The site posed a mixed chemical problem: a binder had to cover exposed aromatic and aliphatic side chains while accommodating the carboxylates crowded beside them. The target was the nucleotidyltransferase AbiEii toxin of a type IV toxin-antitoxin system from Chryseobacterium, possibly just one domain of it, and the binder was an 80-residue miniprotein. All structures and binding outcomes here were computed, and none came from an assay.

Target sequence: MKGKFYSKQHYFEEYRIKELFAKLYLAESLLNEITLSNSDGKFTVFKENFIDEFYEAEGSNVADFTQLWSWFKPTAEWNIFTGDKGLKLGKEIFEIVDKWKQDQ

Starting binder: SRSYEGMTRAERRERILELRAKADEVAERLKRMLERGELNREIYAAIKREFVEEVGPEHIIAIPYLEFRAKDVEEVVLSQ

The two are predicted to dock like this:
Amino acid sequence: MKGKFYSKQHYFEEYRIKELFAKLYLAESLLNEITLSNSDGKFTVFKENFIDEFYEAEGSNVADFTQLWSWFKPTAEWNIFTGDKGLKLGKEIFEIVDKWKQDQ
Amino acid sequence: SRSYEGMTRAERRERILELRAKADEVAERLKRMLERGELNREIYAAIKREFVEEVGPEHIIAIPYLEFRAKDVEEVVLSQ
């Protein structure tokens, strides 16, 4: 993996980290919004796991996005739990994080 | 103080919430300054540098969040 550890600036630019996190903050907001009308146990577990993984990525010097990547695949948990409300945002997030995943 | 990487997962989550709260305060300060006509590009950049220096070795944790919260302010400042 060339360039993976060149600099923090390179990591941010190559993987569009600021844009990715901006969209992940919107994703967290959407999950909070859905919680207001949805007390399903499976959704609640997914949301807690999402927040835990997202906060770990946010705090990491160079994040491991593998779990987030897995959840944002078109047939995976994000689209299952958010439905039409999350579809566009999920596609946008996956496009960015899939580039990171391909380079791992 | 103990380094971020030496913390447990739960401690890192609490630290992120603390840093987000600090970033929220800076974003609100920036919004108020913009509303009062007290904010230009140089002052905006200086306040961001001040925040980065304040958070120290943990600034990588808070920078994307601050930039997200300050996006609307930045757009207005740069359009002026």

At the start, the binder's first helix laid Arg9, Arg12, Arg13 and Arg20 against the target's acidic residues, with Ile16 and Leu17 on target Tyr55. Its third helix faced a greasier surface, including target Phe12, Ala22, Tyr25 and Leu26. Each mutant was built on the baseline, the best design up to that point.

Owing to R13M+R20H+E67L, the predicted complex weakened sharply, and no reliable pose emerged. Binder Arg13 had paired with target Glu48, Arg20 with Glu28 and Glu58, and Glu67 with Lys18. Removing those charges together was probably costly, though no single mutation could be blamed.

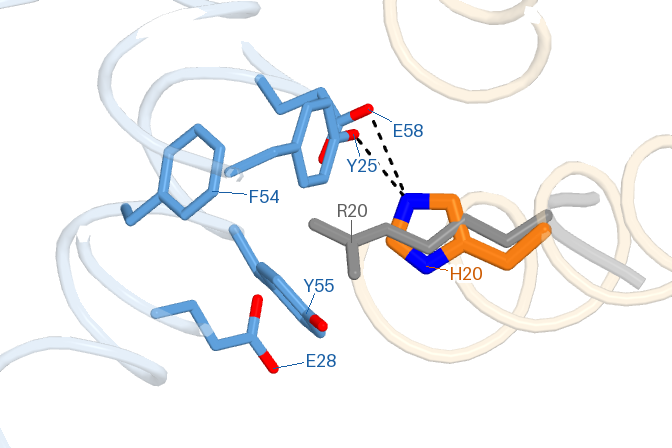
R20H near target Tyr25, Glu28, Tyr55 and Glu58, with the old side chain gray, the new one orange and target residues blue. These views use one predicted model apiece and draw its polar contacts as dashes; the description keeps to bonds found in a majority of the models.

Given R13L+I16L+L17I, the mutant was expected to fall far short of the baseline. All three new side chains still touched target Tyr55, but Leu13 could not keep the salt bridge to Glu48, and binder Tyr4 left target Gly59. Hydrophobic contact with Tyr55 was apparently not enough.

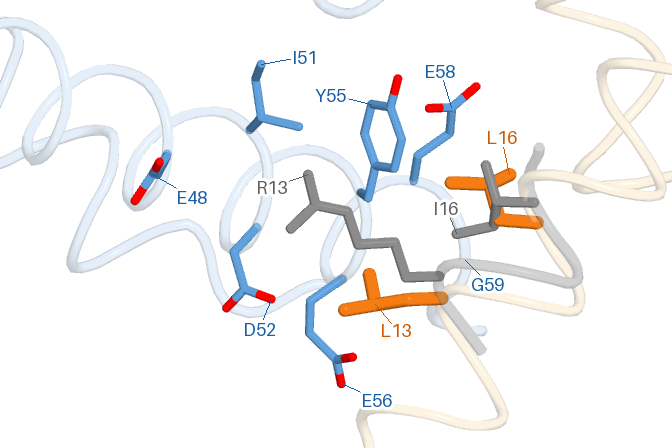
R13L and I16L with target Glu48, Tyr55 and Glu58.

P64L was predicted to be about neutral for binding. The proline had rested on target Phe12; the leucine lay against Lys18, while binder Ile60 picked up Phe12. Salt bridges from binder Arg9 to Glu56 and Glu67 to Lys18 disappeared, as did Tyr65's backbone hydrogen bond to Tyr25, so gains and losses may have cancelled. The mutation was not kept.

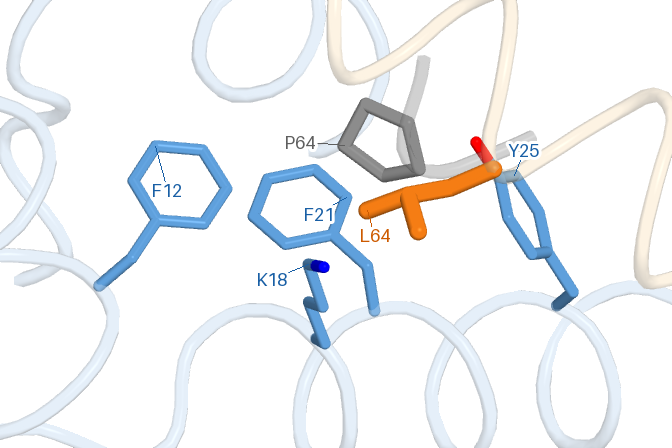
P64L with target Phe12, Lys18 and Phe21.

With R13L+I60E+Y65L, the prediction was much poorer binding, with no dependable placement of the binder. Arg13's ion pair was again removed, along with the aromatic ring of Tyr65, which had sat against target Tyr25. A carboxylate also replaced the isoleucine that had touched target Lys8. Any of these could have contributed.

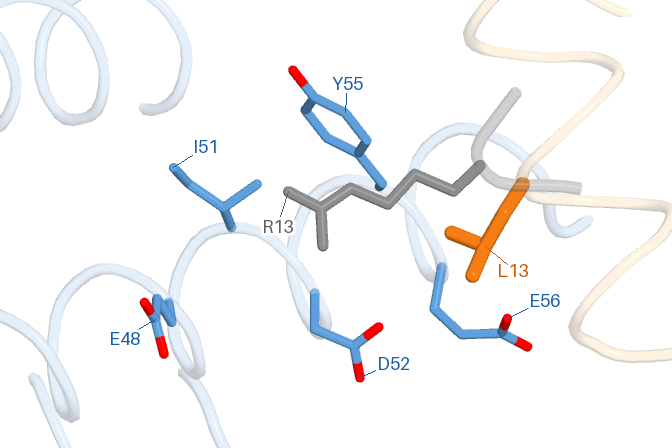
R13L with target Glu48, Asp52 and Tyr55.

In this model, I61G+P64L+R69K appeared to leave the binder better at binding, and all three mutations entered the baseline. Ile61 had touched target Gly59, whereas Gly61 made a backbone hydrogen bond to Tyr25. Leu64 now reached target Phe12, Lys18 and Phe21 together, and binder Ile60 gained Phe12, although Arg9's contacts loosened. Neither arginine nor lysine at 69 engaged the target steadily. Since P64L alone had been neutral, losing the bulk at 61 may have let the leucine settle, but the contributions were not separated.

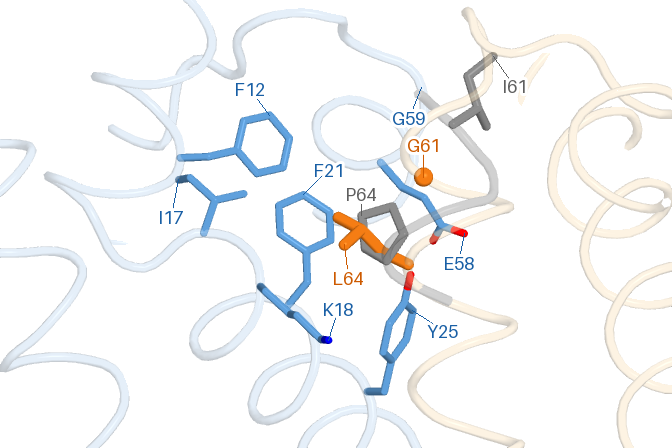
P64L and I61G with target Phe12, Lys18, Phe21, Tyr25 and Gly59.

Owing to F68A, the modelled complex became much weaker. The phenyl ring on the third helix had covered target Ala22, Tyr25 and Leu26, and alanine reached only Tyr25. Binder Glu67 also slipped off Lys18. A methyl group presumably left too much of this hydrophobic patch uncovered.

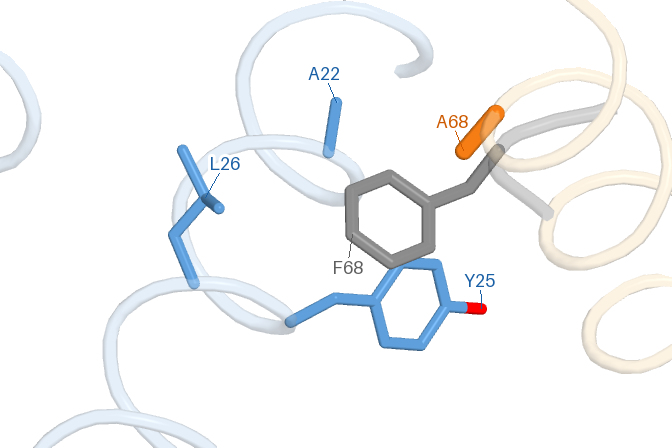
F68A with target Ala22, Tyr25 and Leu26.

Given Y4L+L64V+F68Y, the mutant was expected to bind less well than the baseline. Leu4, in the binder's N-terminal loop, lost the tyrosine's contact with target Gly59, and the shorter Val64 kept Lys18 and Phe21 but missed Phe12. Tyr68 preserved the phenylalanine's contacts, which pointed toward the other mutations without clearing the added hydroxyl.

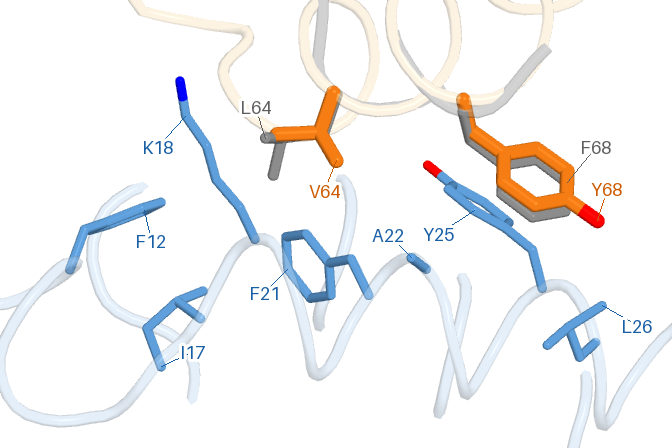
L64V and F68Y with target Phe12, Phe21, Ala22, Tyr25 and Leu26.

R20G was strongly unfavorable for predicted binding and left no trustworthy pose. The arginine had lain against target Tyr25 and Tyr55, hydrogen-bonded to the latter, and bridged Glu28 and Glu58. Its long stem and charged tip suited that mixture of rings and acids. Glycine offered neither and may also have destabilized the helix.

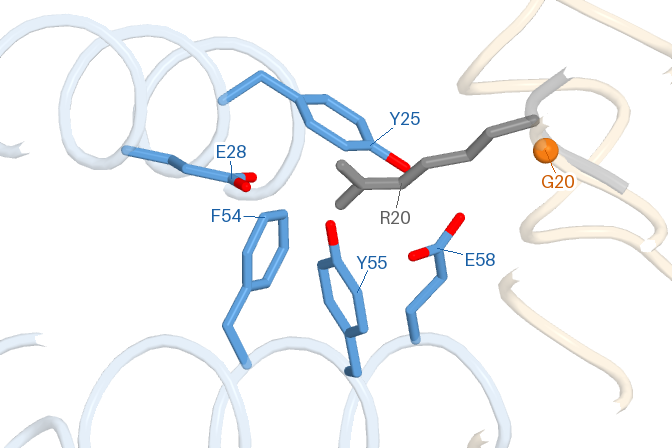
R20G with target Tyr25, Glu28, Tyr55 and Glu58.

As for I16F, the calculation gave far worse binding. Isoleucine had fitted against target Tyr55 and Glu58, but phenylalanine kept only Glu58. Binder Arg9 gained salt bridges to Asp52 and Glu53 without rescuing the mutant. The ring was probably the wrong shape for the space beside Tyr55.

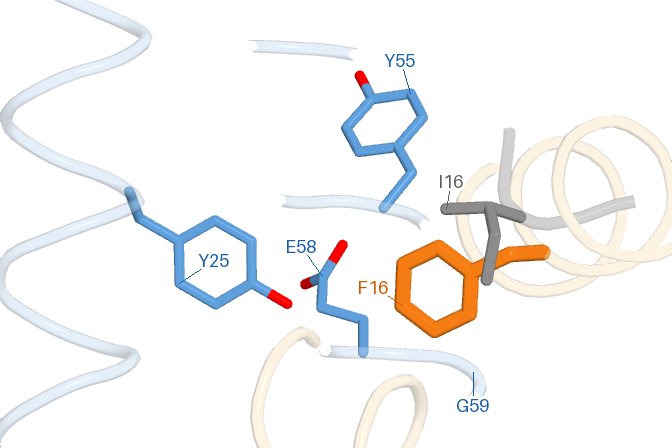
I16F with target Tyr55 and Glu58.

In this model, R13E appeared to leave the binder worse at binding. In the baseline, Arg13 paired with target Glu48 and Asp52 and leaned on Ile51 and Tyr55; glutamate retained only Tyr55. Binder Leu17 lost its contact with that ring, and Arg20 its hydrogen bond to it. New polar contacts from binder Ser3, Arg9 and Arg12 may have softened the cost of placing an acid among acids.

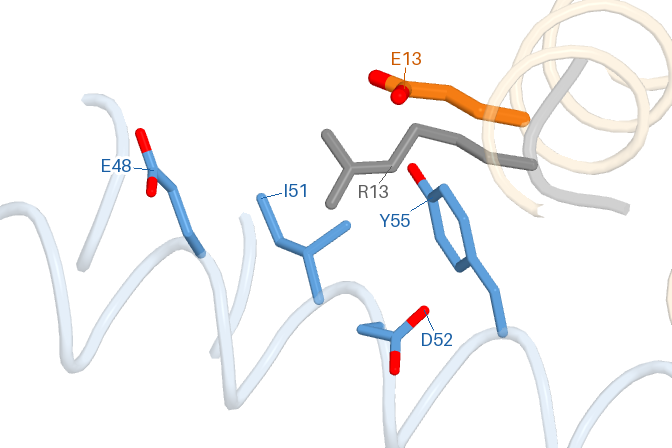
R13E with target Glu48, Ile51, Asp52 and Tyr55.

Owing to Y65Q, the predicted complex weakened greatly. Glutamine still touched target Tyr25 and hydrogen-bonded to it, in place of the tyrosine's backbone hydrogen bond. However, binder Gly61 lost its own bond to Tyr25, and Leu64 came away from Phe12 and Lys18. The tyrosine ring may have helped seat the whole third helix.

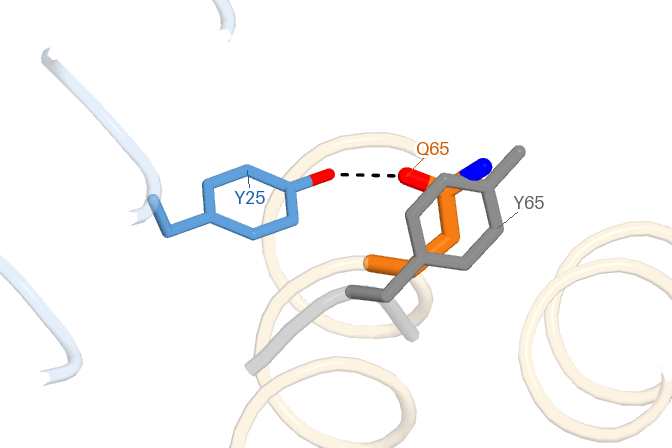
Y65Q with target Tyr25, the old binder laid onto the new pose.

Given Y65H, the mutant was likewise expected to fall far below the baseline. Histidine also contacted and hydrogen-bonded to target Tyr25, yet binder Leu64 again lost Phe12, and Glu67 left Lys18. A smaller, more polar ring seemed no better a substitute than the amide.

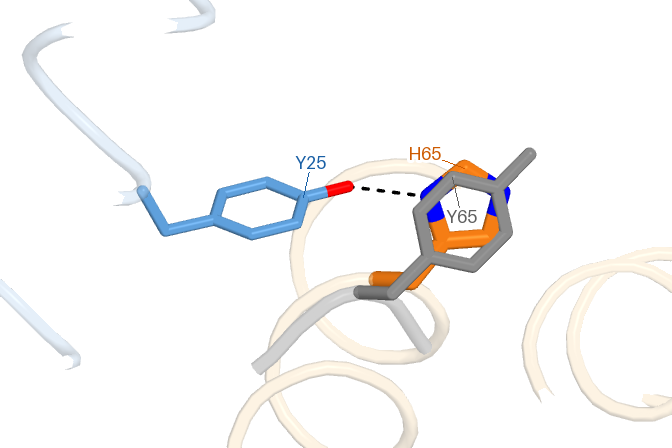
Y65H with target Tyr25, the old binder laid onto the new pose.

R9G+R13F+I60V was computed to be highly unfavorable. Arg9 had only grazed target Asp52 and Glu53, and glycine made no steady contact. Val60 kept target Phe12 and added Lys8 and Asn61. Phe13 preserved the packing on Ile51 and Tyr55 but gave up the bridges to Glu48 and Asp52, a likely cost, though a glycine within the helix could also have hurt.

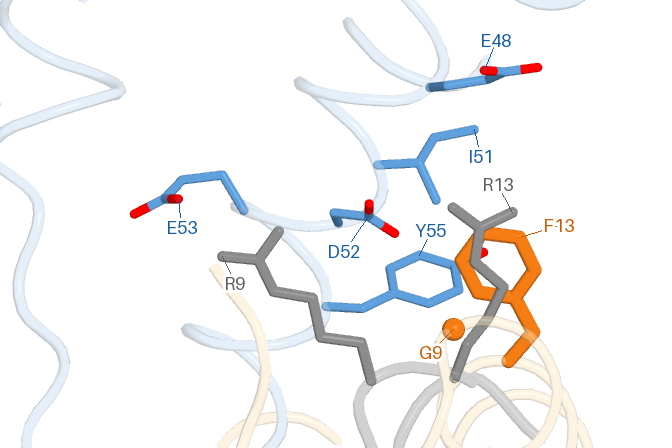
R13F and R9G with target Glu48, Ile51, Asp52, Glu53 and Tyr55.

For R2E+L64V+E74R, the prediction was much weaker binding. Binder positions 2 and 74 had been clear of the target, and afterward Glu2 merely brushed Asn61. Val64 lay against target Lys18 and Tyr25, abandoning Phe12 and Phe21. Valine's short reach and poor helix propensity were plausible causes, but the charge reversals could have acted at a distance.

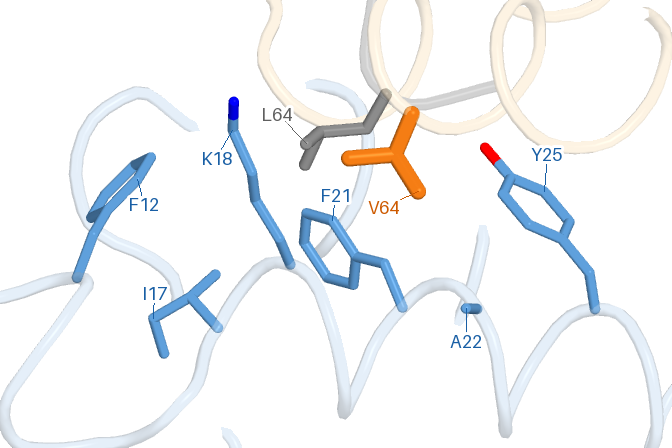
L64V with target Phe12, Lys18, Phe21 and Tyr25.

In this model, R12A+I60M+F68Q appeared to leave the binder far worse at binding. Ala12 lost the arginine's salt bridge to target Glu56, and the polar Gln68 kept Ala22 and Tyr25 but not Leu26. Met60 added Lys8 to its contact with Phe12, which seemingly could not offset the losses.

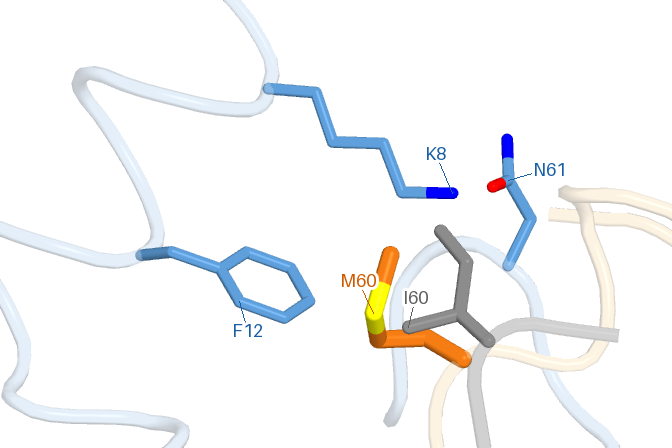
I60M with target Lys8, Phe12 and Asn61.

Owing to Y4W, the predicted complex strengthened greatly, and the mutation was kept. Tyrosine had touched only target Gly59, while the broader indole spread over Glu56 as well. Binder Arg9 regained its salt bridge to Glu53 and its packing on Glu56. Because those Arg9 contacts had also appeared in poorer mutants, the extra surface covered by tryptophan seemed the likelier explanation.

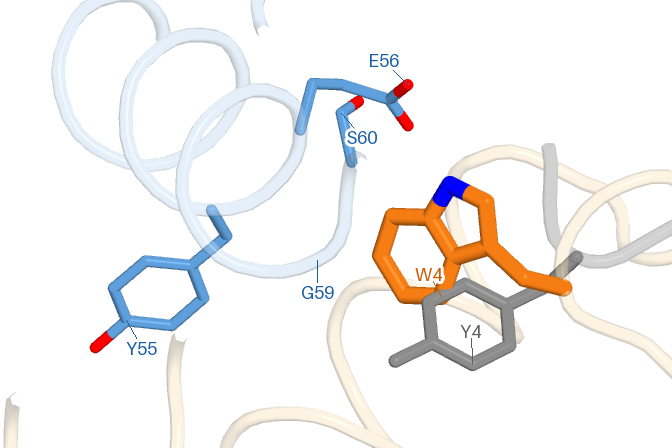
Y4W with target Glu56 and Gly59.

That mutant, carrying Y4W+I61G+P64L+R69K, was the best overall, with a confidently modelled interface and far better predicted binding than the start.

Final binder: SRSWEGMTRAERRERILELRAKADEVAERLKRMLERGELNREIYAAIKREFVEEVGPEHIGAILYLEFKAKDVEEVVLSQ

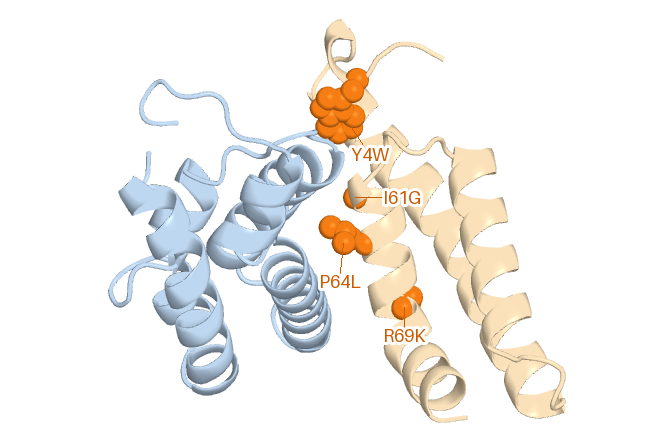
The final complex, with the target pale blue, the binder pale orange and side chains that differ from the start as orange spheres.

Along the target's acidic stretch, the predictions favored arginines that could both pair and pack: binder Arg20 among Tyr25, Glu28, Tyr55 and Glu58, and Arg13 across Glu48, Ile51 and Tyr55. Arg9 and Arg12 added pairs with Glu53 and Glu56, though neither was tested alone. Tyr55 was best served by aliphatic Ile16 and Leu17, and the edge at Glu56 and Gly59 by tryptophan at binder position 4.

On the hydrophobic side, they favored Tyr65 against target Tyr25 and Phe68 over Ala22 and Leu26, with Leu64, accompanied by Gly61, reaching Phe12, Lys18 and Phe21. They argued against an acid at 13, glycine at 20, phenylalanine at 16, and smaller or more polar replacements for the rings at 65 and 68. Hydrophobic residues at 13 and valine at 64 also fared poorly, although only in combination with other mutations.